The target was a YbjN domain-containing protein from Streptomyces.

Target sequence (residues named without a prefix): MPQNPTVLAQGLLNRMGLGAAGAELDAGSPVTLAVGGDRLITIMRVEDTLVLGAAFADHDGEALLREAAPQLQEIVENTPLPAAFAAGSLVLDTDSRPPRLGGHLDPEAVTTSEDVAEALGFLINLLDHTSTQLAPARHDPGRAV

Starting antibody Fv (heavy chain H: and light chain L:, each numbered sequentially): VH: EVQLVESGGGLIQPGGSLRLSCVVSGFPVSFYSMSWIRQAPGKGLEWVSVIRTTGSTYYADSVKGRFTISRDSSQNTLYLQMNSLRAEDTAVYYCARRPRGFDAWGQGTLVTVSS VL: DIQMTQSPSPLSASVGDRVTITCQASQDISSKLNWYQQKPGKAPKLLIHDASKLHAGVPSRFSGSGSGTDFTFTISSLQPEDIATYYCQQYYDIPWTFGGGTKVEIK

Modelled complex:
């Protein structure tokens, strides 16, 4: 049987030492976490599913994500997703504030908190790939192209 | 083009150590769970170890405490450090990535543990 | 640990036959089961993921079904190039475990 998505997210939050944040998830509020100093992770329950988001926390990272959007969109469309994600669910949302990568999990595929952790790890690593591999130097204000 | 290439196999005496490498191309090594899977001659497949996207590592009971999986994103390489090798560790060792299943594998590297 | 019991092994059939291989898990694994083909001297190839979903590029004569504990893999019309050993594998919980394999031979 599919696991309760709040219980799965709570298991992950507990492992991170953030167990108190789980109460917001039960109330239907998104949980936003800072990771690695300049990453934001969002966890939200929508009906029977979890929706995950990842974004840069700083102004330079937001601009990077927008600048790299065409290349990142191509990766989003062509990269096999971890099993926890529903097929085709990963999207780059440049209209949100801040812009973010997001996707909803497949309730039948997500059976343990490790499945949620795997999906979050993928989103963070994809953001890191964007900052190191896809965009030009972030601190080059005179860039011609 | 997705490609995984294992190396570092060979003949070693019991109690010895060996380090396997798996150089990947076509994707960053950190994007997926990366595993080592082994197959003894004439036998079935046995999962050995995984490093997940979070960096968390897990091992089969038969290798816990003796084997260490790691990855190096700058070299795009997966490693398996094998210590205190035993005859039953003799196998072809494959590396593989797992987005929804092990959808890409290397060709394998043979490890023979014999006195 | 989740044990995966695969049958039959071995299996002999004629070209054109419908071939069925079964895999039973020692506990409910939902649909977290994959099927692989391995030819001698080669690495395994993924055929089916999540019990029933055909991997890209795999011929449609291959199919899978089941959920929970009982899973079935079918080749609708056996071809000579289908001589191989077939493995099921659960990814529900660590340690991830494979079935013992089914060697398919042509009569």

All structures and effects were computed predictions, and nothing was measured in the laboratory.

Round 1 combined H:Y58K, L:K32Y and L:Y91F. H:Y58 had hydrogen-bonded to E114, L:K32 had bonded to A109 and T111 and formed a salt bridge with D115, and L:Y91 had grazed A83. The set was predicted to be strongly deleterious. No reliable pose emerged, possibly because several polar links were removed together.

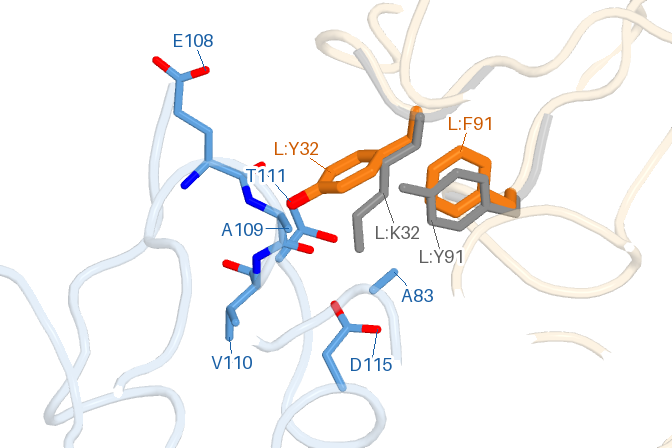
L:K32Y and L:Y91F overlaid on the earlier pose near A83, A109, T111 and D115, with old side chains gray, new ones orange and target residues blue. Here and below, any dashes link polar atoms that lie close in one sampled model; a bond that most other predictions lack is treated as absent in the text.

Round 2 applied H:F31I, H:P99I and L:Y92F to the starting design. H:F31 had packed against T79, F122, N125, L126 and H129, H:P99 had touched P80 and shared a backbone hydrogen bond with A83, and L:Y92 had rested on T111. Predicted to be beneficial, this variant became the current lead. H:I31 kept F122, N125 and L126, H:I99 kept P80, and L:F92 made no lasting contact. H:Y32 gained packing on F122 and H:R52 on E118, but hydrogen bonds were lost, so the contacts did not clearly explain the gain.

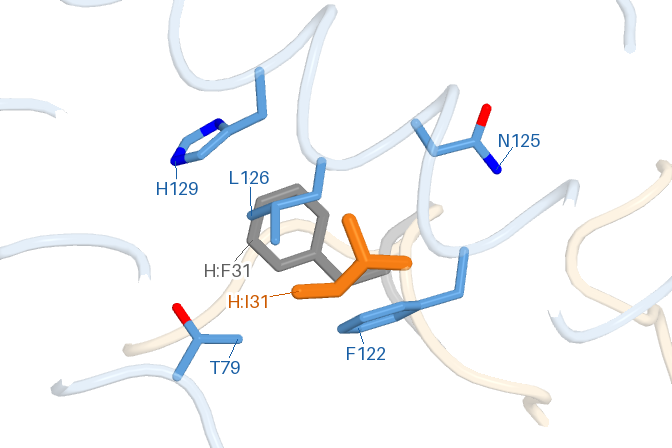
H:F31I beside T79, F122, N125, L126 and H129.

Round 3 tested H:P28T in CDR-H1, where proline had lain against H129. The swap was predicted to be deleterious. Threonine kept that packing and added a hydrogen bond to H129, so the cost may have come from losing proline's restraint on the loop.

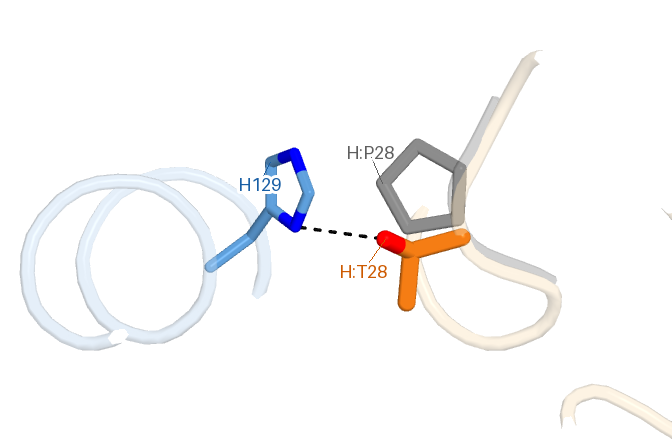
H:P28T beside H129.

Round 4 introduced H:S30G, H:S33I and H:R100I, whose original residues had bonded to N125, brushed E118 and packed against A83, respectively. The predicted effect was strongly deleterious. H:G30 kept the backbone bond to N125 but lost its packing, while H:I33 pressed on E118 and H:I100 on A83. A hydrophobic group against charged E118 may have been costly, although no swap was isolated.

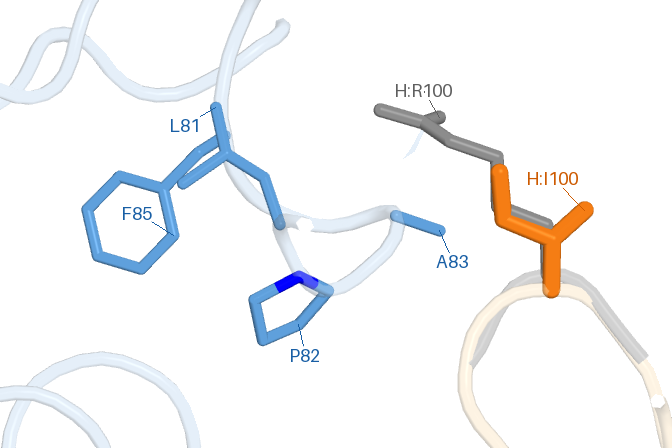
H:R100I near L81, P82, A83 and F85.

Round 5 made the single swap H:Y32L in CDR-H1. The tyrosine had packed against P80 and F122 and hydrogen-bonded to the P80 backbone. Its replacement was predicted to be strongly deleterious. Leucine touched P82 and F122 but could not supply that bond, a plausible source of the penalty in this setting.

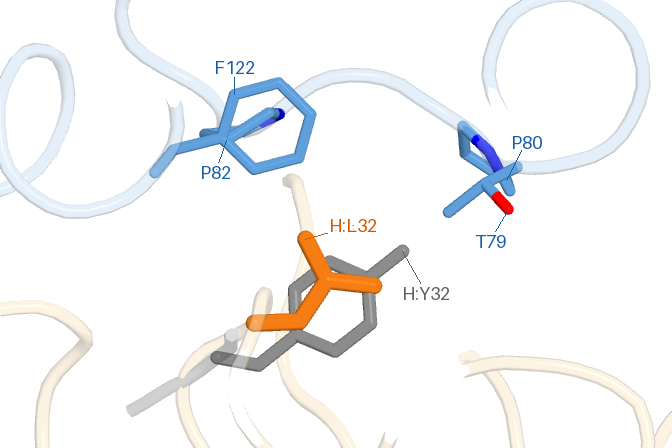
H:Y32L among T79, P80, P82 and F122.

Round 6 joined H:Y32L with H:V29L and H:I31F. H:V29 had made no stable contact, H:I31 had touched F122, N125 and L126, and H:Y32 had engaged P80 and F122. The combination was predicted to be deleterious. H:F31 again reached T79 and H129, and H:L32 lay against L81 and P82. The penalty was smaller than for H:Y32L alone, perhaps because phenylalanine's broader packing partly compensated.

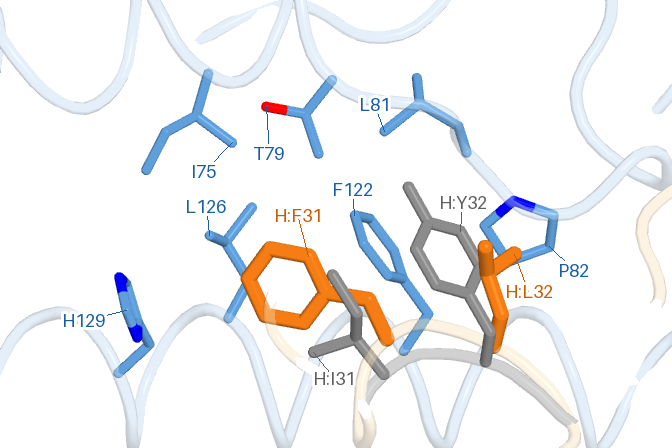
H:I31F and H:Y32L near T79, L81, P82, F122 and H129.

Round 7 examined H:V29L alone, at a position without lasting target contact. It was predicted to be neutral, and the current lead was retained. Leucine also stayed off the target, consistent with a conservative change outside the interface.

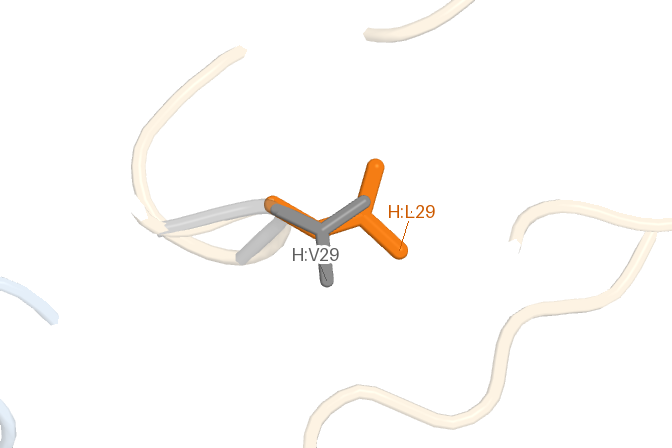
H:V29L, with no target residue close enough to draw.

Round 8 combined H:I31F and H:Y32L with L:I94Y in CDR-L3. H:I31 and H:Y32 had covered P80, F122, N125 and L126, whereas L:I94 had lacked a stable partner. The set was predicted to be beneficial and became the current lead. The pose shifted, L:Y94 hydrogen-bonded to E114, and H:T53 gained bonds to E118, while H:F31 and H:L32 packed as in round 6. Comparison with rounds 6 and 7 pointed to L:I94Y as the likely difference, perhaps because its ring could reach E114.

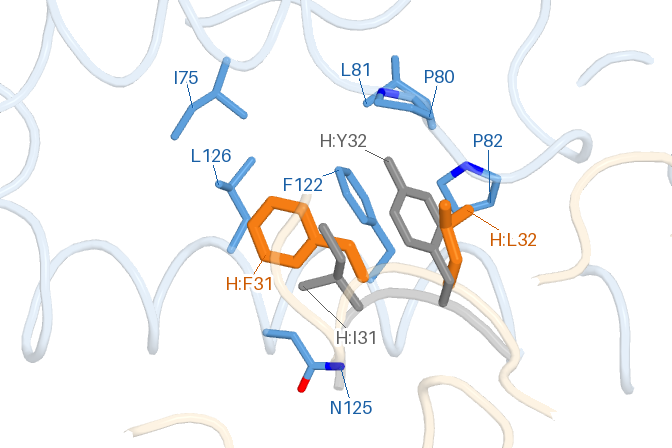
H:I31F and H:Y32L near P80, L81, P82, F122 and L126.

Round 9 altered CDR-H1 with H:P28I, H:S30A and H:F31R. H:P28 had touched H129, H:S30 had bonded to N125, and H:F31 had covered the patch around F122 and L126. Together the swaps were predicted to be strongly deleterious. The complex could not be modelled reliably, possibly because a charged arginine suited that largely nonpolar patch poorly.

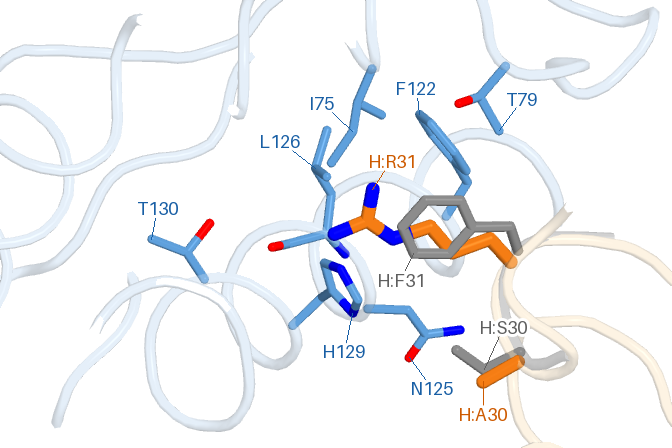
H:F31R and H:S30A overlaid on the earlier pose near F122, N125, L126 and H129.

Round 10 comprised H:R52F, H:T54G and L:K32F. In CDR-H2, H:R52 had formed salt bridges with E114 and E118 and H:T54 had touched A117, while L:K32 had bonded to T111. The prediction was strongly deleterious, with no dependable pose. Removing positive charge opposite an acidic helix was a likely contributor.

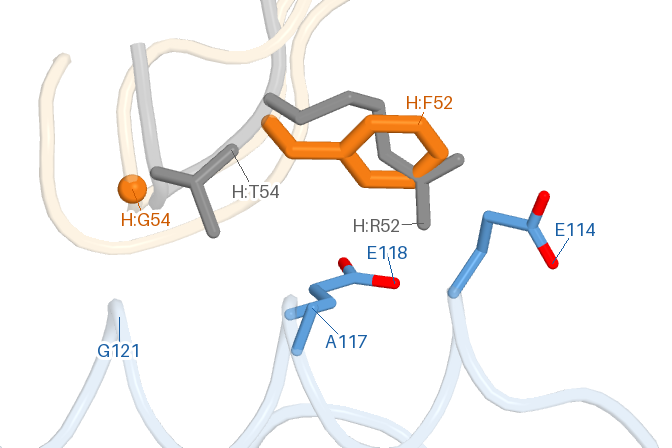
H:R52F and H:T54G with E114, A117, E118 and G121.

Round 11 tested H:T53H, H:I99W and H:R100V. H:T53 had fitted against G121 and bonded to E118 and N125. In CDR-H3, H:I99 had touched P80 and A83, and H:R100 had touched A83 and paired with D106. These swaps were predicted to be strongly deleterious. No credible pose remained, perhaps because the larger rings crowded the interface and valine could not form the salt bridge.

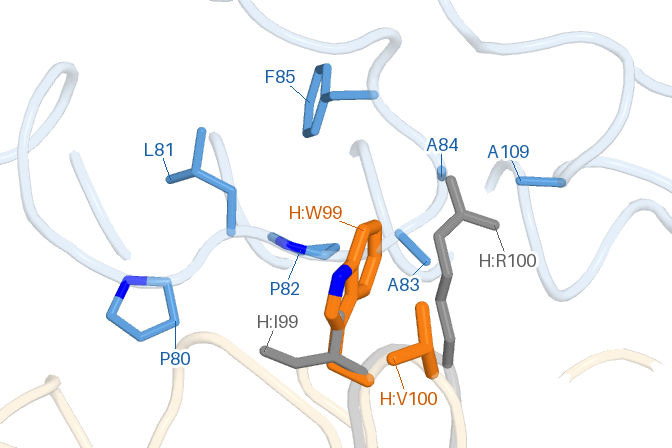
H:I99W and H:R100V overlaid on the earlier pose near P80, A83, F85 and A109.

Round 12 made the swap H:R98Y in CDR-H3, where arginine had held no steady contact. It was predicted to be beneficial and was carried into the current lead. Tyrosine did not engage the target either. Elsewhere, H:T53 gained a bond to the F122 backbone and H:Y58 lost its bond to E114. Direct contacts did not explain the gain, which may have reflected a change in loop shape.

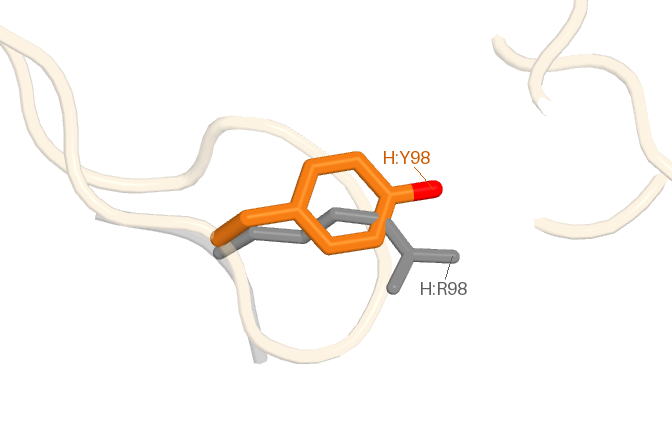
H:R98Y, with no target residue within drawing range.

Round 13 brought together H:F31L, H:T53Y and H:R97W. H:F31 had packed against F122, N125, L126 and H129, H:T53 against E118, G121 and F122, and H:R97 against P80. The variant was predicted to be strongly deleterious and could not be placed with confidence. As in round 11, a ring at H:53 may have been too large to sit so close to the helix.

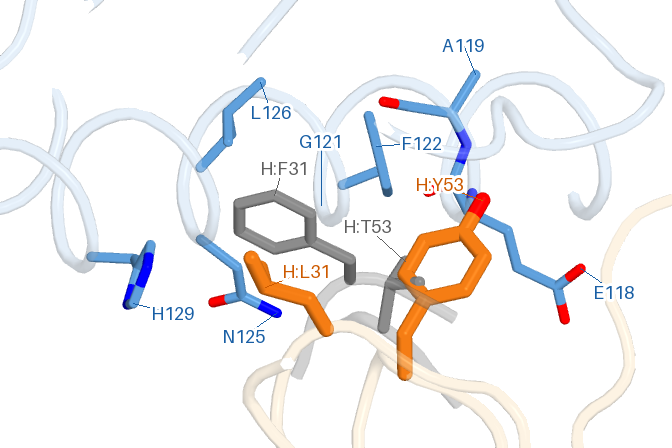
H:T53Y and H:F31L with E118, G121, F122, N125 and L126.

Round 14 tested H:R100L alone. The arginine had lain against A83 and A109 and formed a salt bridge with D106. Leucine was predicted to be strongly deleterious. No reliable pose was found, suggesting that hydrophobic bulk could not replace arginine's reach and charge.

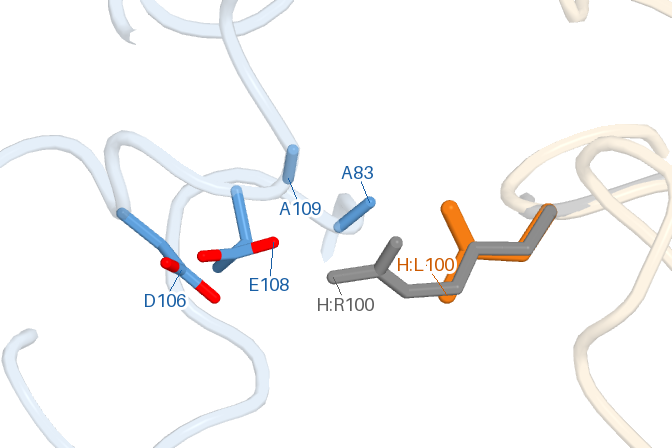
H:R100L overlaid on the earlier pose near A83, D106, E108 and A109.

Round 15 introduced L:Y94H, replacing a tyrosine that had packed against and hydrogen-bonded to E114. The predicted effect was neutral, and the current lead kept tyrosine. Histidine only grazed E114, implying that the hydrogen bond was dispensable and that either polar ring could serve.

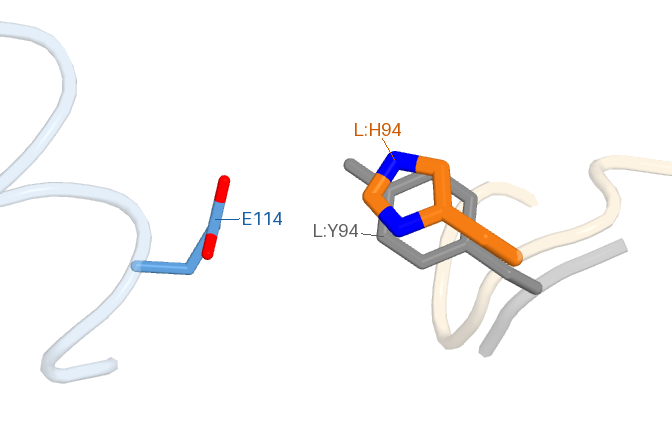
L:Y94H beside E114.

Round 16 combined H:F27Q, H:F31Y and H:R100Q. H:F27 had rested on P80, H:F31 on the helix from F122 to H129, and H:R100 had engaged A83, A109 and D106. The set was predicted to be deleterious. H:Y31 added contact with T79 and a bond to H129, but H:Q27 scarcely reached P80 and H:Q100 kept only A83. The lost packing and salt bridge probably outweighed the additions.

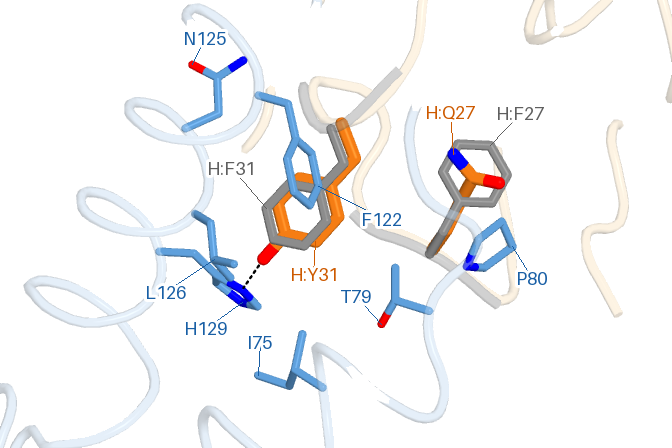
H:F31Y and H:F27Q near T79, P80, F122, L126 and H129.

The best design overall came from round 12 and carried H:Y32L, H:R98Y, H:P99I, L:Y92F and L:I94Y. Its interface was confidently modelled and predicted to be far better than that of the starting design.

Final sequence: VH: EVQLVESGGGLIQPGGSLRLSCVVSGFPVSFLSMSWIRQAPGKGLEWVSVIRTTGSTYYADSVKGRFTISRDSSQNTLYLQMNSLRAEDTAVYYCARYIRGFDAWGQGTLVTVSS VL: DIQMTQSPSPLSASVGDRVTITCQASQDISSKLNWYQQKPGKAPKLLIHDASKLHAGVPSRFSGSGSGTDFTFTISSLQPEDIATYYCQQYFDYPWTFGGGTKVEIK

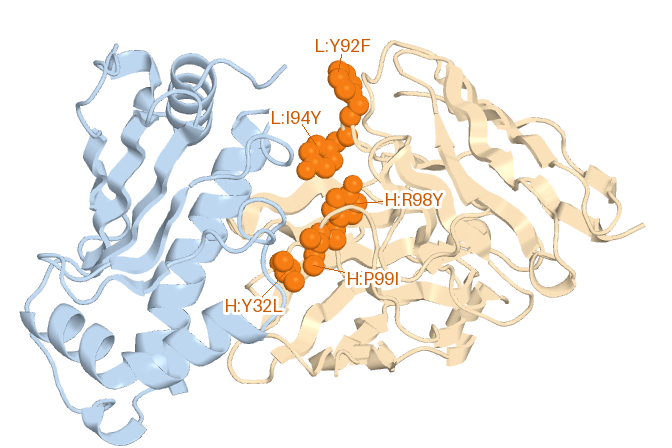
The final complex, with the target pale blue, the binder pale orange and side chains that differ from the start as orange spheres.

Overall, the predictions favored arginine at H:100 to reach D106 and, on evidence from combined swaps, arginine at H:52 against E114 and E118. They also favored small polar residues at H:33 and H:53 beside E118, with H:S30 bonding to N125 and L:K32 to T111. The F122 and L126 patch suited phenylalanine or isoleucine at H:31, with proline at H:28 against H129. The loop from P80 to A83 was covered by H:F27, H:L32, H:R97 and H:I99, although leucine at H:32 was favored only alongside H:F31 and a polar ring at L:94. Away from direct contact, tyrosine was preferred to arginine at H:98. The clearest changes to avoid were H:R100L and an unaccompanied H:Y32L, followed by H:P28T. Bulky rings at H:53, charge at H:31 and aromatics at L:32 appeared only in strongly disfavored combinations, so their individual costs remained uncertain.